Interviewer: The target is a plasmid stabilization protein from Flavobacteriales.

Target sequence: MQIIWSDFAINNLKEIFNYYKTNVSLKIAHAIRKQILEATKQLQRFPESGSPEFYLEELQLNHRYLVINNYKIIYRISENKILINDVFDVRQSPNKMINKRTK

Starting antibody Fv, with heavy (HC) and light (LC) chains each numbered sequentially: VH: QVQLVQSGAEVKKPGASVKVSCKASGYPFKYYAHSWVRQAPGQGLEWMGWIYAEYDKTSYNQKLQGRVTMTTDTSTSTAYMELRSLRSDDTAVYYCARAMRLSILLAEYWGQGTLVTVSS VL: DIVMTQSPDSLAVSLGERATINCKSSQSLLRSGVNKNELTWYQQKPGQPPKLLIYWASTRASGVPDRFSGSGSGTDFTLTISSLQAEDVAVYYCQSSLRSPLTFGQGTKLEIK

Folding the sequences together gives this model.
């Protein structure tokens, strides 16, 4: 099953990588990105292994999520594909996570 | 900064239509739901519906009896609300709002409002 | 549709005193999958659009002063302003954010005594 990332999710992953590259080290930035990417690979075998995302229920598109360390990965299954919609740090308040500048 | 700028006030006759625009800036417009809420003079708030460009989804308040159509233009980051077959009780300030990313039912940032007056 | 009823319709409170606004829903607002009450509070100052104040019954939106607090669960909810400031003069609305159609309470007008 093919994994497809939205532009929004790609940009959020890039921001996570750049944060660690700048504030910790390149080595740690690569490790974090690898963790997130490897966590999504389980969806190819077990696409329904994530939990239902009740906050997006109104869309009726069966959004689900994975949590890996401090990161929440929001996805859905559509037309035999896995669509990655968002990636973000769960330690921040919901307002901070949503108000994070994608600027 | 997040900003929603609405089109100017309009005066319409009963039976006409109005289309209000809401131009967004400071965020990736496509990836947020936008809602419309109206307020008749001296009255409370009435939810009209939401539109979500990323998913090509809408939801409308059934009390509007199919008279409302919401659209977006992602190339201009603009949301539109069209209300048809206007009646005098459609006189209101019309607000657009951007939802929280986390929940599409929570209106976080609001436009300045557009007064639509329907009079014979 | 979920009916939202606020009380009182208006109140006057002296500066620095506590203001309390109540909101009752016709159905439980608990979203059981996440254990969150989908009750939202908006503030609308004269001539301004509404402003998001509190969501999930008790979570303050970004930039909302600590004097604003929300409480309650199920069908009964309360907005409290612990020490009223002059800038808090507004109409306050509760809203169900549980499902469409979204419904607002009738509003509570808060004035300085």

Designer: Every structure and outcome here is computed, with nothing measured in a lab.

Interviewer: The first mutant takes HC leucine 102 to proline and HC leucine 105 to alanine. The leucines rest on target Pro94 and Glu58, respectively. Might it be expected to bind more poorly?

Designer: Yes, poorer binding is expected, so the starting design remains the baseline. The proline meets target Phe8 instead, and the alanine has no steady partner. Shorter side chains probably leave CDR-H3 covering less of the target.

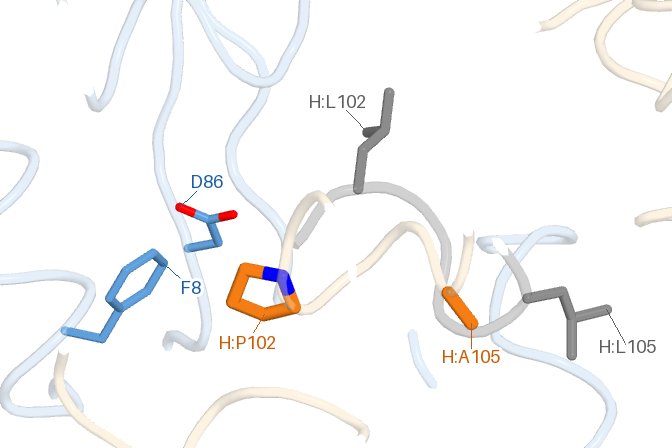
HC leucine 102 to proline and leucine 105 to alanine near target Phe8 and Asp86, overlaid on the new pose, with old side chains gray, new ones orange and target residues blue. Dashes in these pictures mark polar contacts in a single prediction; the discussion ignores those that don't recur across predictions.

Interviewer: Take HC arginine 101 to lysine with LC leucine 98 to phenylalanine. The arginine lies against target Phe8 and Ile98 and forms a salt bridge with Asp86; the leucine has no steady contact. How does this compare?

Designer: It is predicted to bind more weakly, and is dropped. Lysine keeps the salt bridge and target Phe8 but trades Ile98 for Pro94. Arginine's broad, flat tip may fit better, though the LC phenylalanine, still without a partner, could also be responsible.

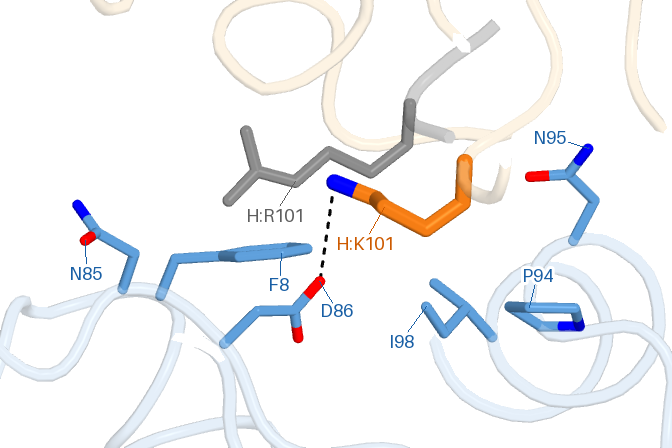
HC arginine 101 to lysine, with target Phe8, Asp86, Pro94 and Ile98.

Interviewer: What follows from HC methionine 100 to asparagine and HC serine 103 to tyrosine? The methionine has no regular partner, and the serine only grazes target Tyr55.

Designer: Predicted binding becomes stronger, and this is the new baseline. The tyrosine settles against target Tyr55, while the asparagine brushes Pro94. Ring-to-ring packing plausibly helps, but the two mutations aren't tested apart.

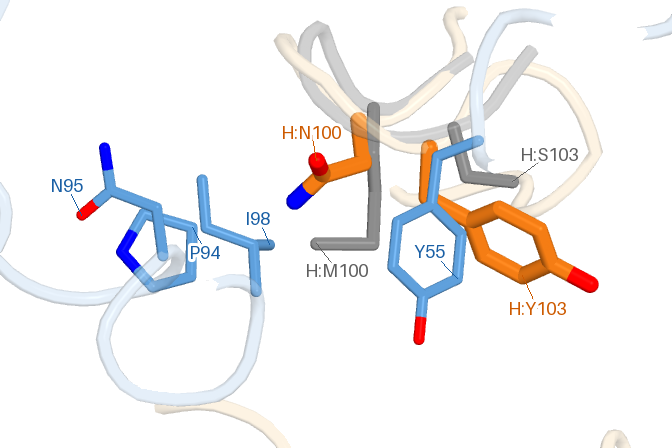
HC serine 103 to tyrosine and methionine 100 to asparagine, with target Tyr55, Pro94 and Asn95.

Interviewer: Next is HC lysine 57 to glutamate with LC tyrosine 55 to phenylalanine. The lysine lies across target Leu59 and Leu61; the framework tyrosine makes no lasting contact. Tighter or looser?

Designer: Much looser, in the prediction, so neither is kept. Glutamate holds target Leu59 but loses Leu61, and the phenylalanine gains no partner. A shorter, negative side chain may be ill suited to a loop that also carries target Glu57 and Glu58.

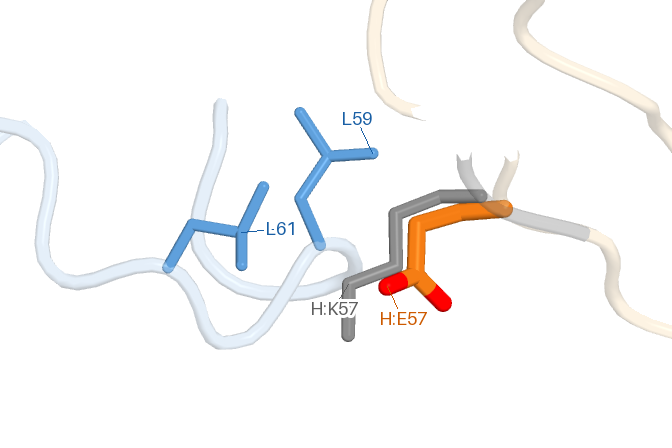
HC lysine 57 to glutamate, with target Leu59 and Leu61.

Interviewer: Consider HC tyrosine 55 to phenylalanine and HC isoleucine 104 to leucine. The tyrosine touches target Leu59, Leu61 and Arg76 and hydrogen-bonds to His63 and Asn85; the isoleucine touches Leu59. Is the complex more or less stable?

Designer: About equally stable, as modelled, and the baseline stands. Phenylalanine gives up both hydrogen bonds and target Arg76 but keeps the other packing, while leucine adds Glu58. The ring seems to matter more than its hydroxyl, unless gains elsewhere mask a loss.

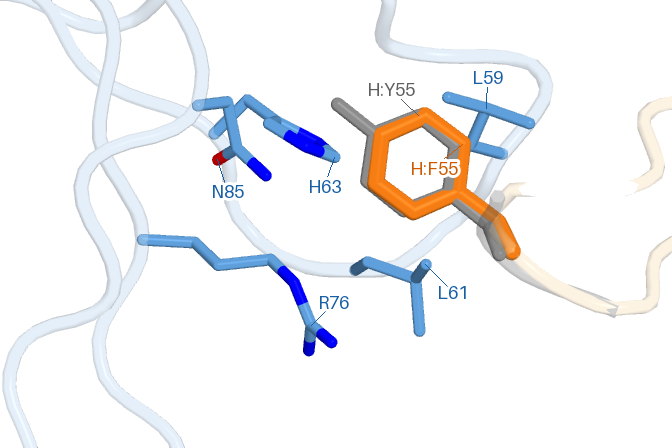
HC tyrosine 55 to phenylalanine, with target Leu59, Leu61, His63, Arg76 and Asn85.

Interviewer: What's the effect of HC leucine 102 to tyrosine with HC isoleucine 104 to proline? In this baseline they touch target Phe88 and Leu59, respectively.

Designer: Positive, by prediction, and both enter the baseline. The tyrosine fits among target Ile74, Phe88 and Pro94 and hydrogen-bonds to Asp86. A ring with a polar tip suits a greasy patch bordered by an acid. The proline sits against target Tyr55 and Leu56 and may also stiffen the loop, so either could contribute.

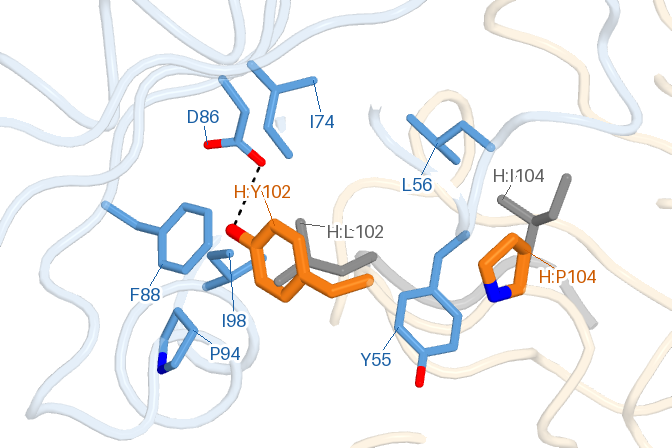
HC leucine 102 to tyrosine and isoleucine 104 to proline, with target Tyr55, Leu56, Ile74, Asp86, Phe88 and Pro94.

Interviewer: LC glycine 33 to phenylalanine comes with LC arginine 99 to tyrosine. The originals just skim target Phe54 and Glu58, respectively. Should we expect poorer binding?

Designer: Yes, that is the prediction, and the baseline holds. The phenylalanine does reach target Phe54, and the tyrosine still only skims Glu58, but LC Arg31 and LC Glu38 lose interactions with target Tyr55. Replacing a flexible glycine may disturb CDR-L1 more than the new contact repays.

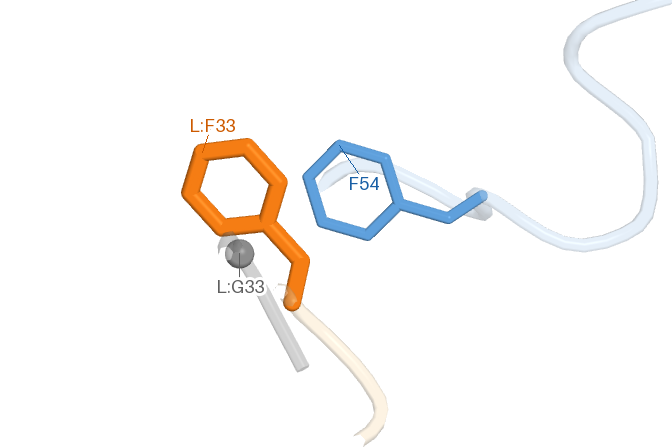
LC glycine 33 to phenylalanine, with target Phe54.

Interviewer: Describe the mutant with HC tyrosine 32 to arginine and HC tyrosine 55 to lysine. The first touches target Ile98; the second covers Leu59 and Leu61 and hydrogen-bonds to His63 and Asn85.

Designer: It is computed to bind far more weakly and is set aside. The pose shifts, the arginine scarcely reaches target Thr102, and the lysine lands beside Leu61 and positively charged Arg76. Lost ring packing and charge repulsion are likely causes.

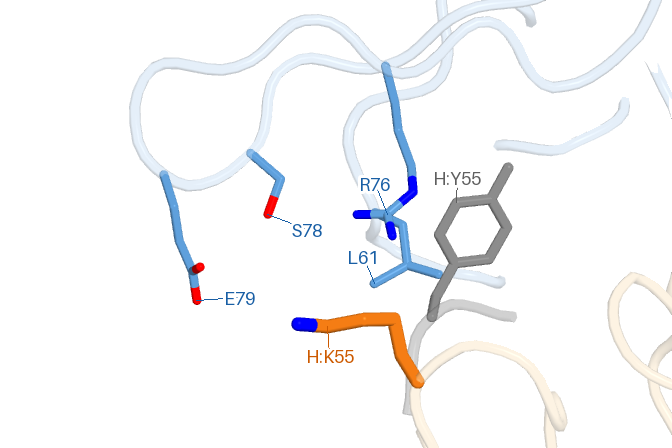
HC tyrosine 55 to lysine, overlaid on the new pose, with target Leu61 and Arg76.

Interviewer: What does HC arginine 101 to lysine do alongside HC tyrosine 102 to phenylalanine? The arginine touches target Phe8 and pairs with Asp86; the tyrosine bonds to that same aspartate amid Ile74, Phe88 and Pro94.

Designer: Predicted binding becomes much weaker, so both originals stay. Lysine keeps the salt bridge, but phenylalanine retains only target Ile74 and Phe88. The hydroxyl probably anchors the ring, although this lysine also appears in an earlier weakened mutant and may share the blame.

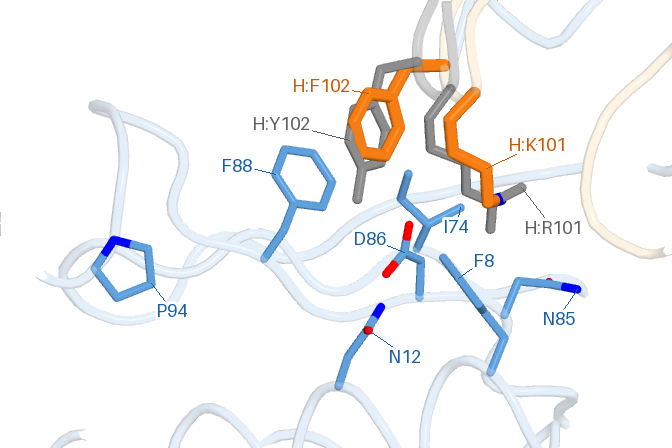
HC tyrosine 102 to phenylalanine and arginine 101 to lysine, with target Phe8, Ile74, Asp86, Phe88 and Pro94.

Interviewer: Does HC tyrosine 32 to aspartate with HC proline 104 to serine bind more tightly or more loosely? The tyrosine meets target Ile98, and the proline Tyr55 and Leu56.

Designer: Far more loosely, the prediction says, and it goes no further. Aspartate finds no steady partner, and serine keeps only target Tyr55. Both put small polar groups where nonpolar surface was being covered, and serine may loosen the loop.

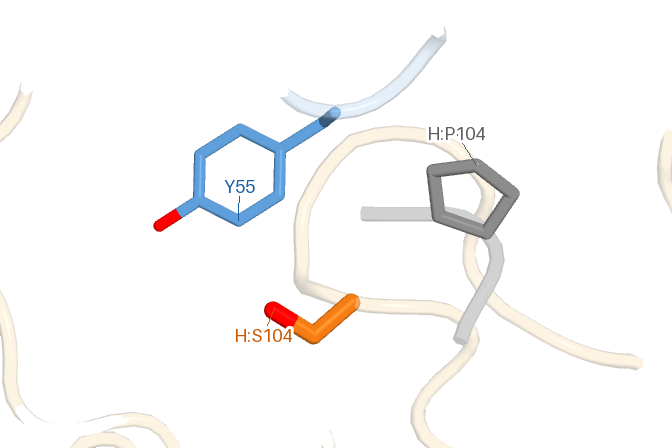
HC proline 104 to serine, overlaid on the new pose, with target Tyr55.

Interviewer: Suppose HC tyrosine 102 to glycine and HC glutamate 108 to leucine go in. The tyrosine occupies the patch around target Asp86 and Phe88; the glutamate grazes Asn95. More or less stable?

Designer: Much less stable in the model, leaving the baseline as it is. Leucine leans on target Asn95, but glycine hardly touches anything and the pose shifts. Emptying the tyrosine's site probably removes an anchor.

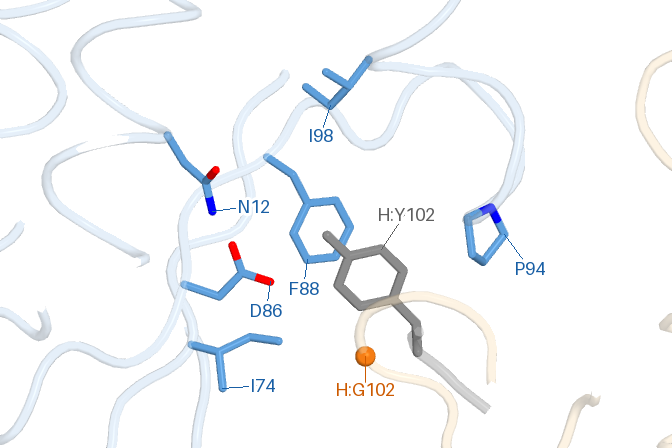
HC tyrosine 102 to glycine, with target Ile74, Asp86, Phe88 and Pro94.

Interviewer: A verdict on HC tyrosine 32 to leucine with HC tyrosine 52 to tryptophan? They contact target Ile98 and Leu59, respectively.

Designer: Positive, as computed, and this becomes the baseline. Tryptophan spans target Leu56 as well as Leu59, a plausible benefit of its wider ring. Leucine only brushes target Asn95 and Ile98, yet nearby HC Val2 and HC Pro28 gain contacts with target Asn99 and Arg101. The smaller residue may let that edge settle closer.

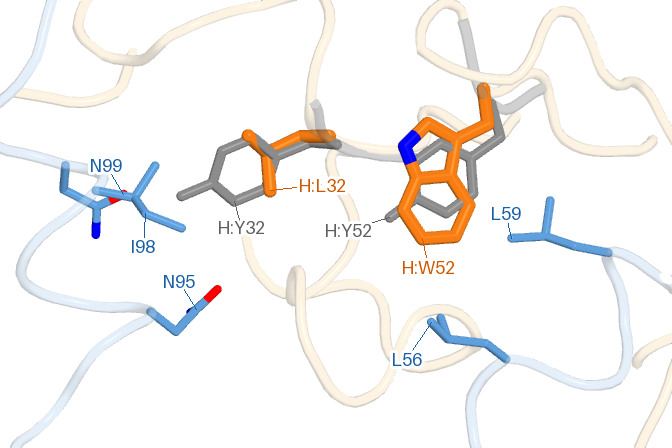
HC tyrosine 32 to leucine and tyrosine 52 to tryptophan, with target Leu56, Leu59, Asn95 and Ile98.

Interviewer: Now HC arginine 101 to valine and LC arginine 31 to leucine. The first pairs with target Asp86 and touches Phe8, Asn95 and Ile98; the second pairs with target Glu57 and touches Tyr55. Might binding be poorer?

Designer: Yes, far poorer binding is expected, and both arginines stay. No reliable pose emerges, so new contacts can't be described. Removing two salt bridges at once is the likely explanation.

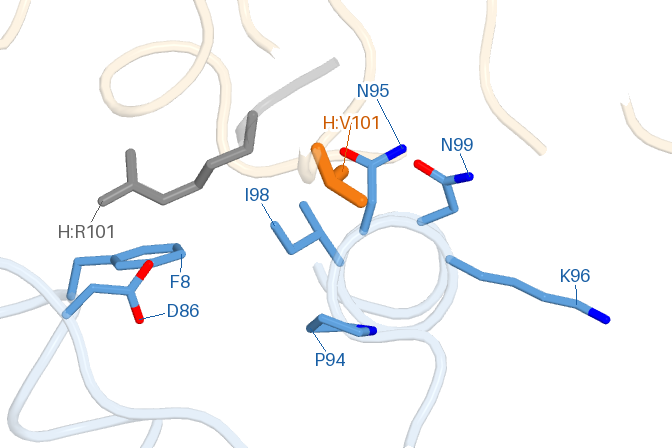
HC arginine 101 to valine, laid onto the baseline's pose, with target Phe8, Asp86, Asn95 and Ile98.

Interviewer: How does HC tyrosine 55 to arginine with HC tyrosine 102 to aspartate compare? The former bonds to target His63 beside Leu59 and Leu61, the latter to Asp86 beside Phe88 and Pro94.

Designer: Its predicted binding is far weaker, and it is discarded. The antibody takes a different pose, with the arginine close to target Arg76 and the aspartate over by Ser6. Each swap removes a ring and brings a like charge toward target Arg76 or Asp86, which probably disfavors the old arrangement.

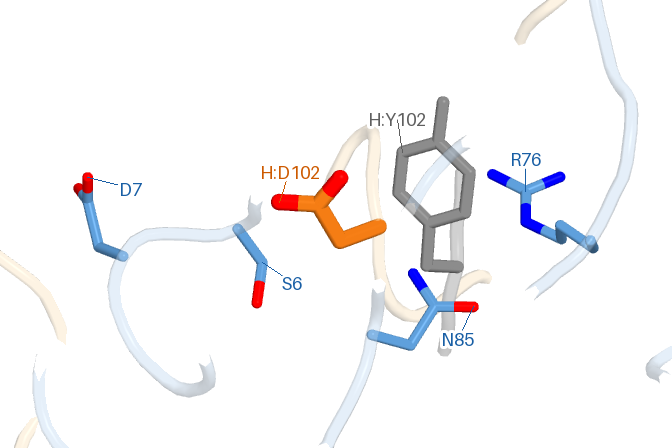
HC tyrosine 102 to aspartate, overlaid on the new pose, with target Ser6, Asp7, Arg76 and Asn85.

Interviewer: What comes of HC glutamate 108 to serine and LC serine 100 to glutamate? They hydrogen-bond to target Asn95 and Glu58, respectively.

Designer: Modelled binding becomes weaker, so the baseline is unchanged. Both residues lose those bonds. The HC serine barely reaches target Asn95, and the LC glutamate presses against target Glu58, where the two acids presumably repel.

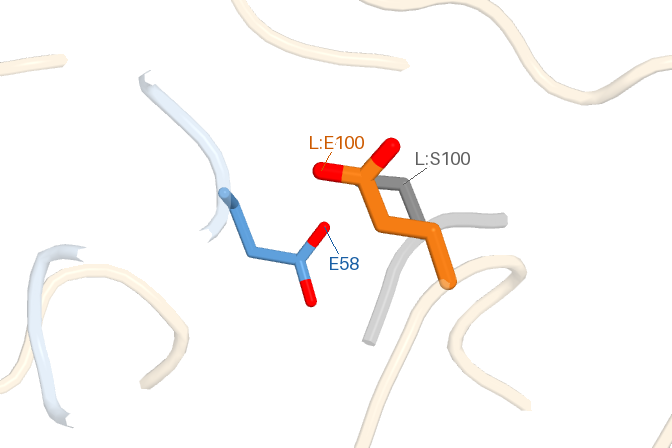
LC serine 100 to glutamate, with target Glu58.

Interviewer: Is it tighter or looser with HC tryptophan 50 to leucine and HC tyrosine 102 to serine? The tryptophan covers target Glu58 and Leu59; the tyrosine touches Asp86, Phe88, Pro94, Asn95 and Ile98.

Designer: Much looser, by prediction, and neither is adopted. Leucine loses steady contact, and serine just grazes target Tyr55 and Pro94. A hydroxyl apparently isn't enough without a ring to carry it out to target Asp86, though the lost tryptophan may matter too.

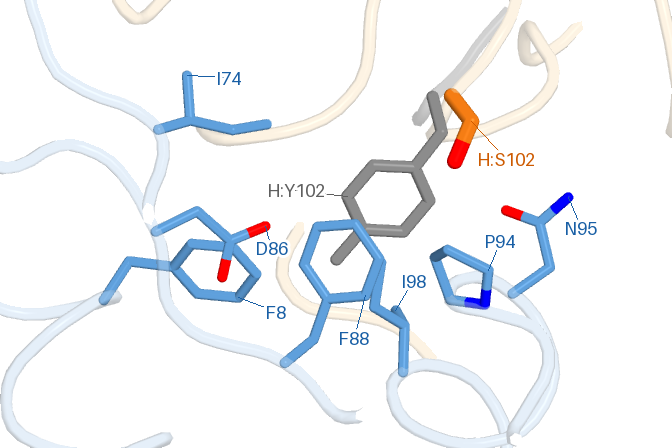
HC tyrosine 102 to serine, with target Asp86, Phe88, Pro94, Asn95 and Ile98.

Interviewer: Would HC glutamate 54 to lysine with LC arginine 99 to proline make the complex more or less stable? They lightly touch target Asn85 and Glu58, respectively.

Designer: Far less stable, as computed, so the baseline stays. There is no trustworthy pose, and such faint contacts don't explain the loss. Proline might distort CDR-L3, or the altered charges might matter.

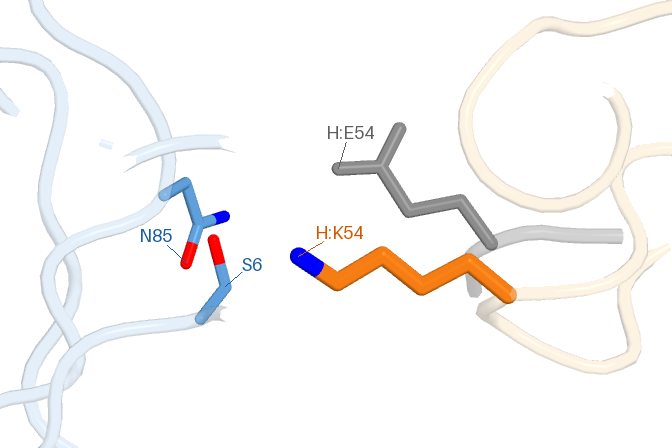
HC glutamate 54 to lysine, with target Ser6 and Asn85.

Interviewer: And, HC tyrosine 27 to arginine with HC asparagine 100 to aspartate? The tyrosine's backbone hydrogen-bonds to that of target Arg101, and the asparagine rests on target Asn95.

Designer: Negative, strongly so in the prediction, and it isn't kept. Both new residues make only glancing contact, the backbone bond goes, and HC Pro28 loses target Arg101 and Lys103. An arginine may be unwelcome beside this positively charged tail, though the aspartate could contribute.

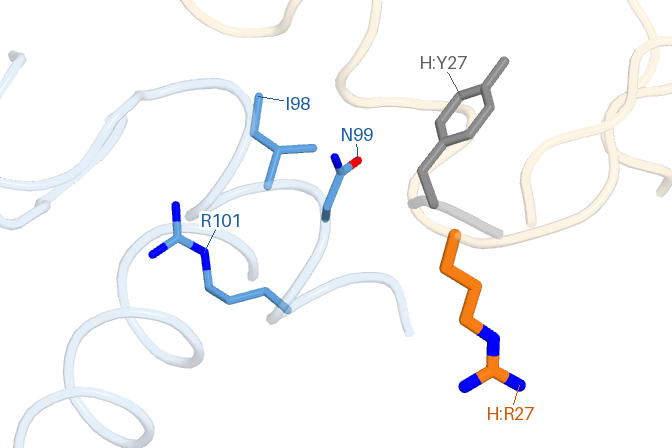
HC tyrosine 27 to arginine, with target Ile98, Asn99 and Arg101.

Interviewer: Which design is best overall?

Designer: The baseline carrying HC Leu32, Trp52, Asn100, Tyr102, Tyr103 and Pro104, with the LC unchanged. It is predicted to bind far better than the start, with a confidently modelled interface.

Its sequence: VH: QVQLVQSGAEVKKPGASVKVSCKASGYPFKYLAHSWVRQAPGQGLEWMGWIWAEYDKTSYNQKLQGRVTMTTDTSTSTAYMELRSLRSDDTAVYYCARANRYYPLLAEYWGQGTLVTVSS VL: DIVMTQSPDSLAVSLGERATINCKSSQSLLRSGVNKNELTWYQQKPGQPPKLLIYWASTRASGVPDRFSGSGSGTDFTLTISSLQAEDVAVYYCQSSLRSPLTFGQGTKLEIK

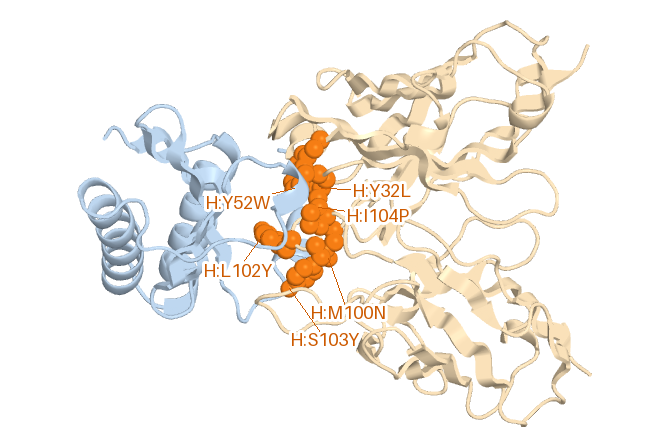
The whole final complex, with the target pale blue, the binder pale orange and side chains that differ from the start as orange spheres.

Interviewer: So what does this target want from a binder?

Designer: The predictions favor HC Arg101 and HC Tyr102 both engaging target Asp86, with the arginine against Phe8 and the tyrosine's ring among Phe88, Pro94 and Ile98. Along the target stretch from Tyr55 to Leu61, they favor broad packing from HC Trp50, Trp52, Tyr103, Pro104 and an aromatic ring at HC 55, whose hydroxyl seems dispensable. They also favor keeping HC Lys57 across the target's leucines, LC Arg31 paired with target Glu57, and LC Ser100 bonded to target Glu58.

They argue against shrinking those side chains, adding bulk at LC Gly33, placing acids near target Glu58 or Asp86, and placing positive charges near target Arg76 or its basic tail. Since the mutations come in pairs, each single-position preference remains an inference.